# Substitutions in a minibinder against a winged helix-turn-helix regulator

The starting design is a helical minibinder of 86 residues that rests its second and third helices against a helical surface of its target, a winged helix-turn-helix transcriptional regulator from Actinomycetota. All structures and binding outcomes here are computed, not measured.

Target sequence, possibly one domain of the protein: MDALQVIAEPRRRQILSLIWDRELPAAEIAAEFDVTFGAVSQHLAVLREAEFVSVRKDGNKRYYRADQDRLAPFKDVLEAMWGAALRELADNIESDEGTA

Starting binder sequence: SSEKEKKKKKYKKELKELLKEALEIAKKYGEYKIMLIAVIYINPPDPSDGELEAALEVIEKYIDKFPEELRKALRKVIKMIKKILQ

This is the structural model for those sequences.
Amino acid sequence: MDALQVIAEPRRRQILSLIWDRELPAAEIAAEFDVTFGAVSQHLAVLREAEFVSVRKDGNKRYYRADQDRLAPFKDVLEAMWGAALRELADNIESDEGTA
Amino acid sequence: SSEKEKKKKKYKKELKELLKEALEIAKKYGEYKIMLIAVIYINPPDPSDGELEAALEVIEKYIDKFPEELRKALRKVIKMIKKILQ
Repeated sequence: MDALQVIAEPRRRQILSLIWDRELPAAEIAAEFDVTFGAVSQHLAVLREAEFVSVRKDGNKRYYRADQDRLAPFKDVLEAMWGAALRELADNIESDEGTA
Repeated sequence: SSEKEKKKKKYKKELKELLKEALEIAKKYGEYKIMLIAVIYINPPDPSDGELEAALEVIEKYIDKFPEELRKALRKVIKMIKKILQ
């Protein structure tokens, strides 16, 4: 699968946002998005094959983290889109900061 | 209205064609930021207005650093995004 197509998938971008500055096991990632463990595992496998995530094994748990060095060329685009999504969510939940 | 939705759908189709052109130029120069933006919008699902605003922000931030061939293509992209967002 082409590397850009891997990142273009909205769910995989959401996963990258969640594990950008921290590592999480697949079950915790799945809980965040209210999807099955199998669905998240499939996305993580695609991300892992593209080398966009790294895995640290600790006993029988695997912790996934975004590979920021590998993703460096795309970082500004990813952060801008994550930032826009967060601002939209905050505006909808707390208040409409937009003046009429 | 149905007319406004049809016009916005037309603009989004035109934007995809402009982005396909920009993508090929960006590939030639190795401009990964533009390559990613183009791939995201060219493929379903269509980006939200917020995602279009984010794309515009990145393009405008870096446009003076791109080769002239790419800048010409991106000015068309910027104009079309602004039409969609108005």

Binder helix 2 supplies a largely hydrophobic face. Its Leu36 sits among target Leu4, Ile7, Phe74 and Val77, and its Met35 and Val39 also touch target Leu4. Binder Tyr32, Lys33 and Ile37 between them cover target Phe74, Asp76 and Val77. Further along, binder Ile40 meets target Ala8 and Arg13, and binder Pro45 meets target Pro10.

On helix 3, binder Gly50 makes a backbone hydrogen bond to target Glu88. Binder Ala54 lies against target Ala80 and Met81, binder Val58 touches target Val77, and binder Tyr62 hydrogen-bonds to target Asp76. This design is the first running best, and every substitution is made in the binder.

## 1. Pro45 to Asp

In this model, Pro45 to Asp appears to leave the binder worse at binding the target. The proline, in the loop after helix 2, rests on target Pro10, whereas the aspartate finds no lasting contact. Losing this small nonpolar contact, and perhaps the stiffness that proline gives a loop, probably accounts for the decline. The starting design remains the running best.

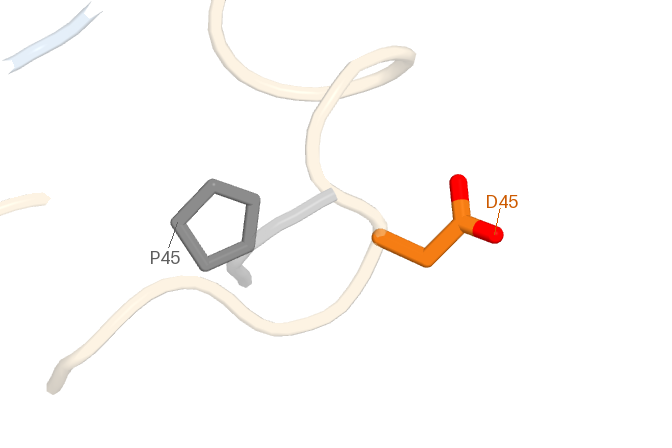
Pro45 to Asp, with the old binder laid onto the new pose, the old side chain gray and the new one orange; target residues, blue in close-ups, are too distant to be drawn here. The close-ups each come from a single predicted structure, whose polar contacts are dashed; the text goes by what most predictions agree on, which may be fewer bonds.

## 2. Tyr32 to Asp and Lys33 to Glu

For Tyr32 to Asp with Lys33 to Glu, predicted binding to the target is far lower. Beforehand, the tyrosine touches target Phe74 and the lysine lies along target Asp76 and Val77. The variant cannot be placed reliably on the target, so its contacts are unknown. Added negative charge near target Asp76 is a plausible cause, but the two substitutions cannot be separated here. Neither is kept.

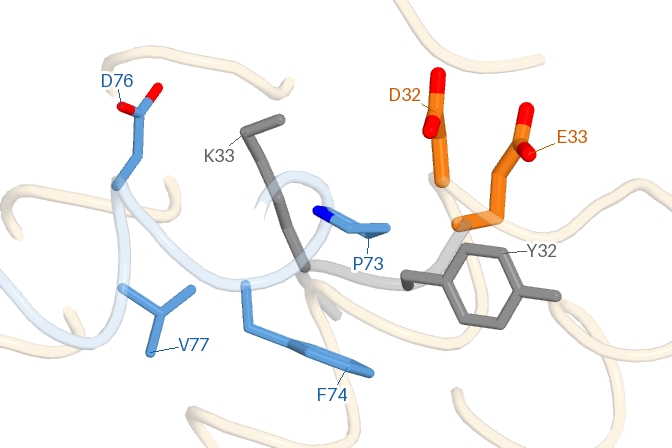
Tyr32 to Asp and Lys33 to Glu, laid onto the earlier design's pose beside target Pro73, Phe74, Asp76 and Val77.

## 3. Val58 to Lys

Val58 to Lys, when compared with the running best, produces far looser predicted binding. The valine on helix 3 meets target Val77, part of the hydrophobic patch that helix 2 also covers. With lysine, no dependable arrangement of the complex emerges. A long, charged side chain is probably hard to accommodate against this nonpolar surface, and the valine stays.

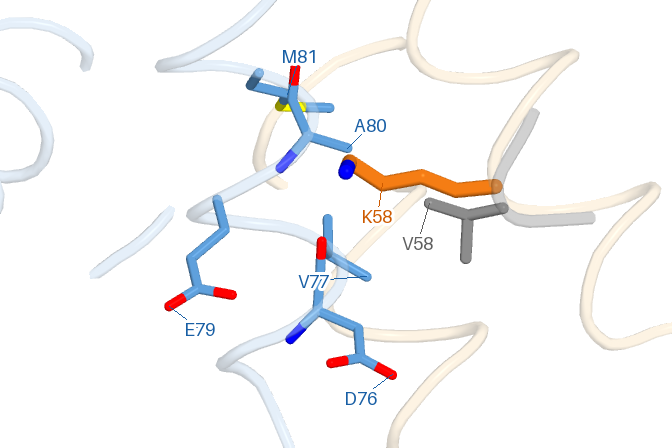
Val58 to Lys, laid onto the earlier design's pose near target Asp76, Val77, Glu79, Ala80 and Met81.

## 4. Gly50 to Tyr

In this model, Gly50 to Tyr appears to leave the binder better at binding the target. Glycine offers only its backbone hydrogen bond to target Glu88. Tyrosine lies across target Ala84, Arg87, Glu88 and Asp91 and hydrogen-bonds to that aspartate. It likely suits this charged stretch of helix because its ring can rest on the carbon portions of the side chains while its hydroxyl pairs with a carboxylate. The variant becomes the running best.

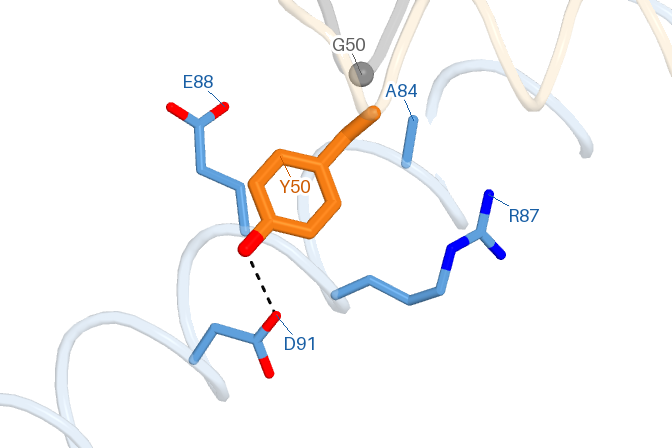
Gly50 to Tyr, with target Ala84, Arg87, Glu88 and Asp91.

## 5. Leu36 to Tyr

For Leu36 to Tyr, computed binding to the target is much lower. Like leucine, the tyrosine touches target Leu4, Ile7 and Phe74, but it misses target Val77. On either side of it, binder Tyr32 loses a contact that the running best makes with target Pro73, and binder Ile40 parts from target Ala8. This suggests that the larger, polar-tipped ring keeps helix 2 from seating properly. Leucine is retained.

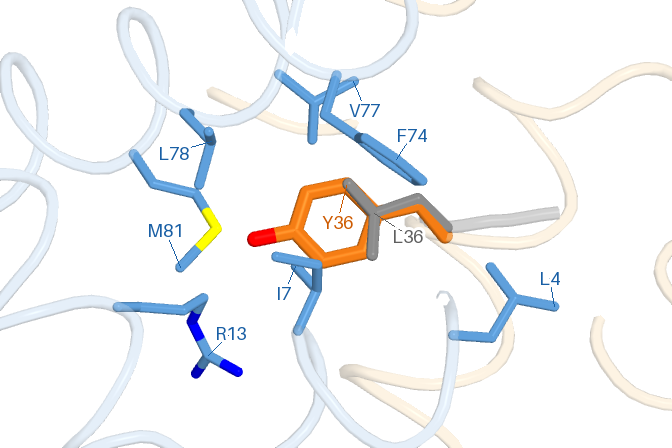
Leu36 to Tyr, among target residues including Leu4, Ile7, Phe74 and Val77.

## 6. Ile84 to Val

Ile84 to Val in the binder, when compared with the running best, produces tighter predicted binding. The position is on helix 4, and neither side chain makes a persistent contact with the target. Elsewhere, binder Leu36 gains a contact with target Ala8. A subtle change in the binder's own packing is possible, but the contacts do not show how the gain arises. The valine is carried forward alongside binder Tyr50.

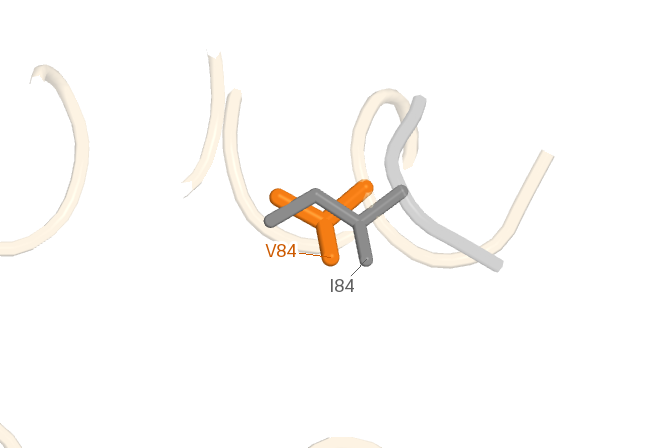
Ile84 to Val, with no target residue near enough to be drawn.

## 7. Leu36 to Trp

In this model, Leu36 to Trp appears to leave the binder far worse at binding the target. Tryptophan keeps target Leu4, Ile7 and Phe74 and reaches target Leu78, but gives up target Ala8 and Val77. Binder Lys33 trades its contact with target Asp76 for a hydrogen bond to the backbone of target Pro73, and binder Tyr32 and Ile40 again separate from target Pro73 and Ala8, respectively. Both aromatic replacements disturb the same neighbours, so excess bulk is the likely problem. The running best is unchanged.

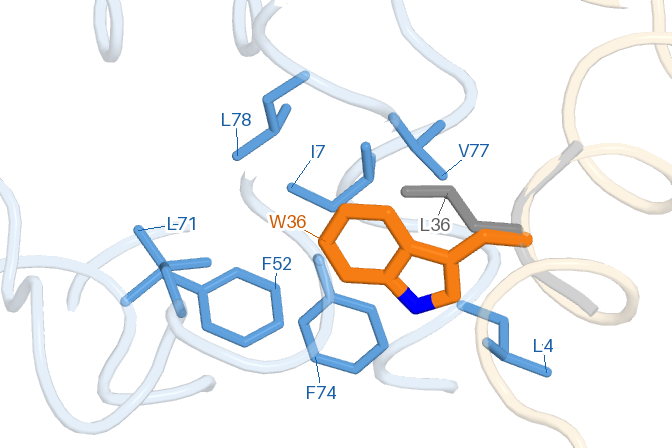
Leu36 to Trp, among target residues including Leu4, Ile7, Phe74, Val77 and Leu78.

## 8. Ile40 to Gln and Tyr50 to Val

For Ile40 to Gln with Tyr50 to Val, modelled binding is far lower. In the running best, the isoleucine touches target Ala8, Arg13 and Met81, and the tyrosine extends from target Ala84 to Asp91. The variant's position on the target is too uncertain to read contacts from. Glutamine adds polarity to a mostly nonpolar contact, and valine lacks tyrosine's reach and hydroxyl, so either or both could be responsible. Both are discarded.

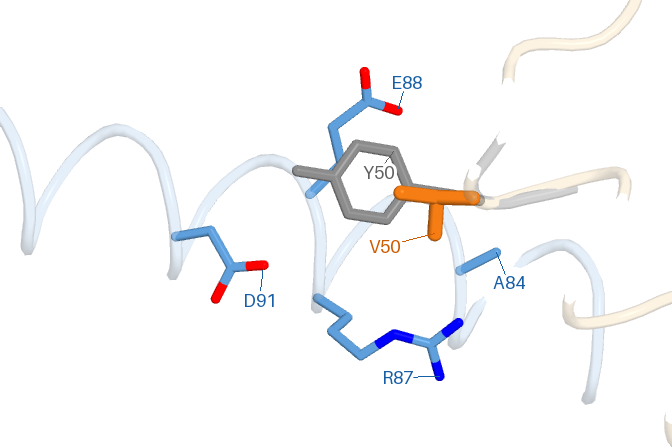
Tyr50 to Val, with target Ala84, Arg87, Glu88 and Asp91.

## 9. Tyr50 to Glu

Tyr50 to Glu, set against the running best, produces much looser predicted binding. Glutamate still lies on target Ala84, Arg87 and Glu88, but the hydrogen bond to target Asp91 is gone and the new negative charge sits close to both acidic residues. Repulsion probably outweighs any attraction to the arginine. Binder Val39 also loses target Gln5, and binder Glu51 loses target Met81. Tyrosine stays.

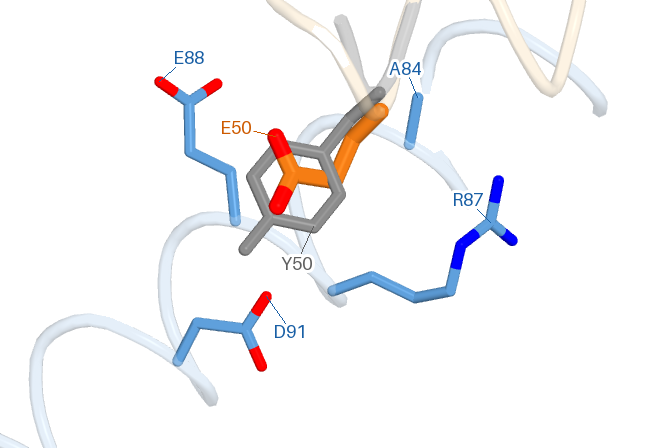
Tyr50 to Glu, with target Ala84, Arg87, Glu88 and Asp91.

## 10. Met35 to Phe and Pro45 to Phe

In this model, Met35 to Phe with Pro45 to Phe appears to leave the binder far worse at binding the target. The methionine rests on target Leu4 and the proline on target Pro10, while the variant yields no trustworthy placement. A rigid ring may crowd the first site, or the loop may change shape without proline, but neither effect is isolated. The pair is not carried forward.

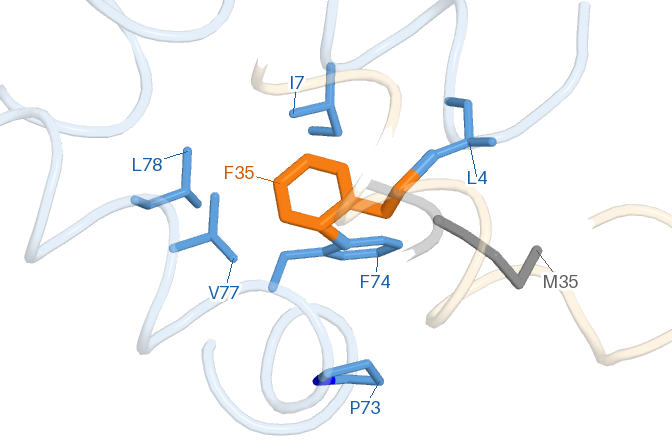
Met35 to Phe, near target residues including Leu4, Ile7, Pro73 and Phe74.

## 11. Ile37 to Gln

For Ile37 to Gln, predicted binding to the target is far lower. Isoleucine sits against target Val77, whereas in the variant the binder shifts and glutamine touches target Leu4. Binder Tyr32 leaves target Pro73 and Phe74, and binder Lys33 leaves target Asp76. A new salt bridge from binder Lys61 to that aspartate does not compensate. The nonpolar contact with target Val77 seems to help hold helix 2 in register, and isoleucine is kept.

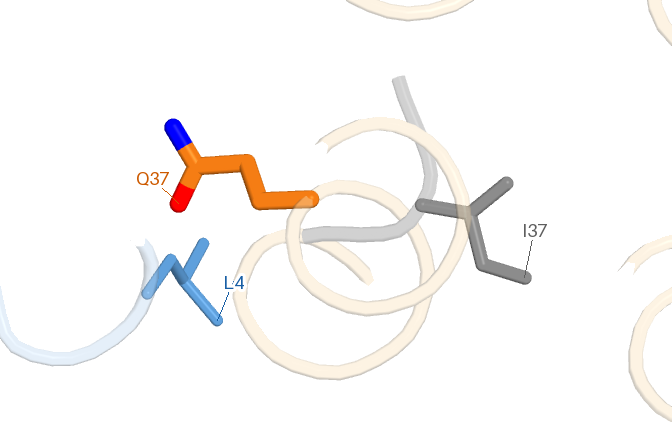
Ile37 to Gln beside target Leu4, with the old binder laid onto the new pose.

## 12. Glu51 to Asp

Glu51 to Asp, when compared with the running best, produces looser computed binding. The glutamate on helix 3 forms a salt bridge with target Arg13 and leans on target Met81. Aspartate loses the bridge and only grazes target Met81 and Ala84, while binder Leu36 loses target Ala8. Since the charge is the same, the likely cause is reach: aspartate is one methylene group shorter. Glutamate is retained.

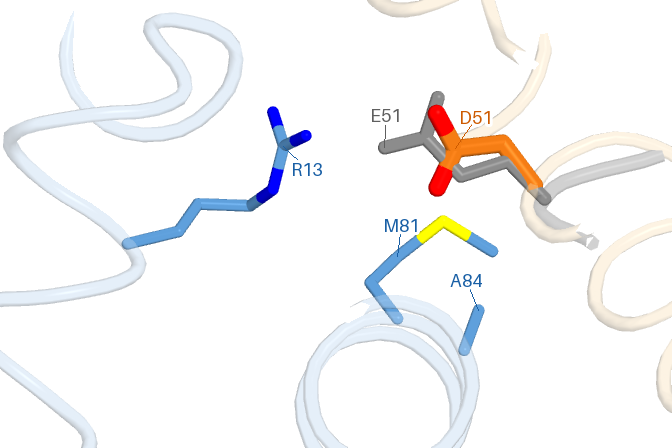
Glu51 to Asp, with target Arg13, Met81 and Ala84.

## 13. Tyr32 to Phe and Met35 to Val

In this model, Tyr32 to Phe with Met35 to Val appears to leave the binder much worse at binding the target. Phenylalanine keeps target Phe74 but exchanges target Pro73 for Met1, and valine, like methionine, touches target Leu4. Binder Lys33 moves from target Asp76 to a hydrogen bond with the backbone of target Pro73. Binder Leu36 and Val39 lose target Ala8 and Gln5, respectively. These modest substitutions seem to unsettle packing along helix 2, though their separate effects are unknown. Neither is kept.

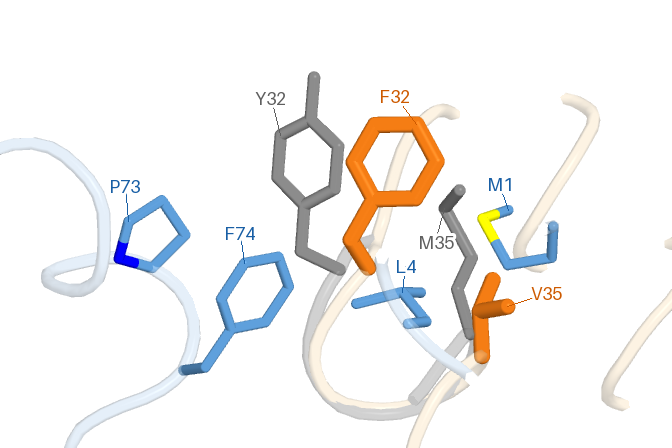
Tyr32 to Phe and Met35 to Val, with target Met1, Leu4, Pro73 and Phe74.

## 14. Ala54 to Asn

For Ala54 to Asn, expected binding to the target is far lower. Alanine fits against target Ala80, while asparagine instead hydrogen-bonds to target Arg87. Over on helix 2, binder Leu36 and Ile40 both lose target Ala8, and binder Val39 loses target Gln5. Facing alanines let helices approach closely, so the larger, polar side chain probably costs more in fit than its hydrogen bond returns. Alanine stays.

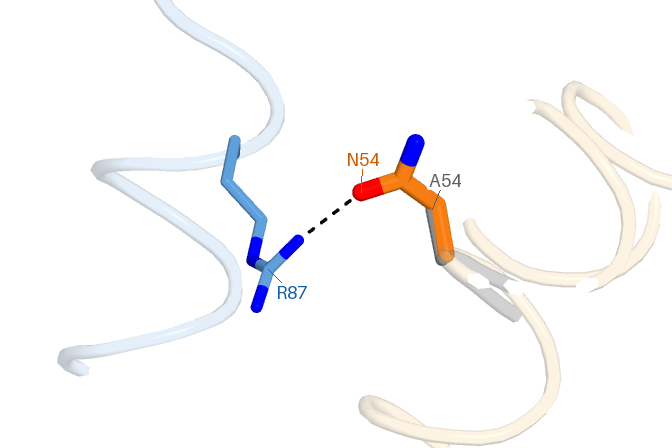
Ala54 to Asn beside target Arg87, with the old binder laid onto the new pose.

## 15. Tyr32 to Asp and Tyr41 to Leu

Tyr32 to Asp with Tyr41 to Leu, when compared with the running best, produces tighter predicted binding. Aspartate preserves the contacts with target Pro73 and Phe74. At the other end of helix 2, binder Tyr41 touches target Met81, but the leucine has no stable target partner. The new contacts lie elsewhere: binder Asn43 hydrogen-bonds to target Gln5, binder Ala54 meets target Met81, and binder Lys61 forms a salt bridge with target Asp76.

Removing the bulky rings may let the binder settle more closely, although neither substitution can be credited alone. Because variant 2 also contains Tyr32 to Asp, its decline may owe more to Lys33 to Glu, though the surrounding sequences differ. The present variant becomes the running best.

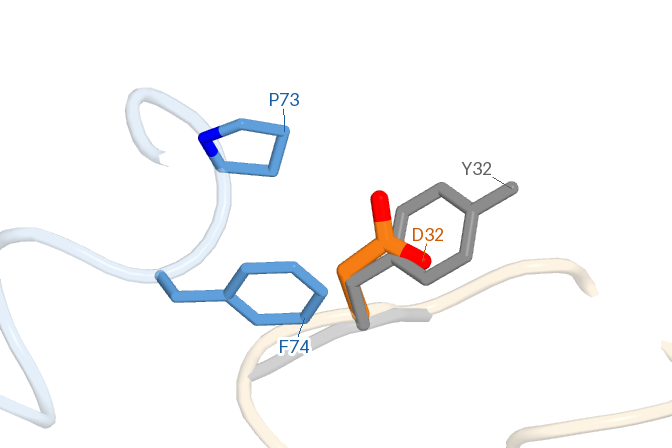
Tyr32 to Asp, with target Pro73 and Phe74.

## 16. Asp32 to Glu

In this model, Asp32 to Glu appears to leave the binder no better or worse at binding the target. Both acidic side chains lie against target Pro73 and Phe74, and binder Lys33 loses its contact with target Asp76 at no evident cost. Side-chain length seems to matter less here than at binder position 51, perhaps because no salt bridge depends on it. The running best keeps its aspartate.

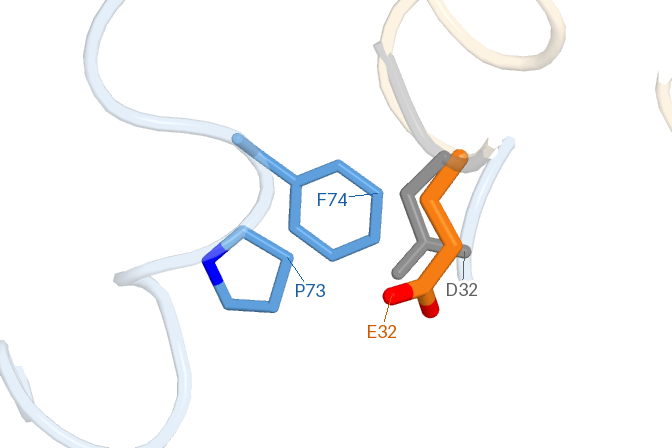
Asp32 to Glu, with target Pro73 and Phe74.

## The resulting design

The overall best is variant 15, which carries Tyr32 to Asp, Tyr41 to Leu, Gly50 to Tyr and Ile84 to Val. It is predicted to bind far better than the starting design, and its interface is modelled with confidence.

Final binder sequence: SSEKEKKKKKYKKELKELLKEALEIAKKYGEDKIMLIAVILINPPDPSDYELEAALEVIEKYIDKFPEELRKALRKVIKMIKKVLQ

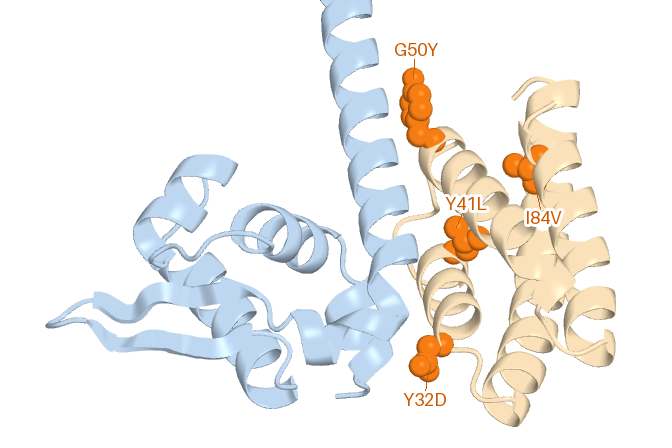
The whole final complex, with the target pale blue, the binder pale orange and the side chains that differ from the start as orange spheres.

## What this target wants from a binder

The predictions favor a closely fitted, aliphatic centre over target Leu4, Ile7, Ala8, Phe74, Val77 and Met81. On the binder, this means leucine at 36 and isoleucine at 37, supported by Met35, Val39 and Ile40. They also favor a small alanine at binder position 54, opposite target Ala80, and proline at 45, against target Pro10.

Around that centre, the favored side chains match their partners in reach and chemistry. Binder Tyr50 covers the helix leading to target Asp91, and binder Glu51 is long enough to pair with target Arg13. Binder Lys33, Lys61 and Tyr62 surround target Asp76, and binder Asn43 hydrogen-bonds to target Gln5. Either acidic residue serves at binder position 32 when leucine occupies 41, and binder Val84 helps without a lasting target contact.

The predictions disfavor large aromatic rings at binder position 36, polar amides at 37 or 54, lysine at 58, aspartate at 45 or 51, and negative charge at 50. A new hydrogen bond or salt bridge does not appear to repay the loss of close packing along helix 2.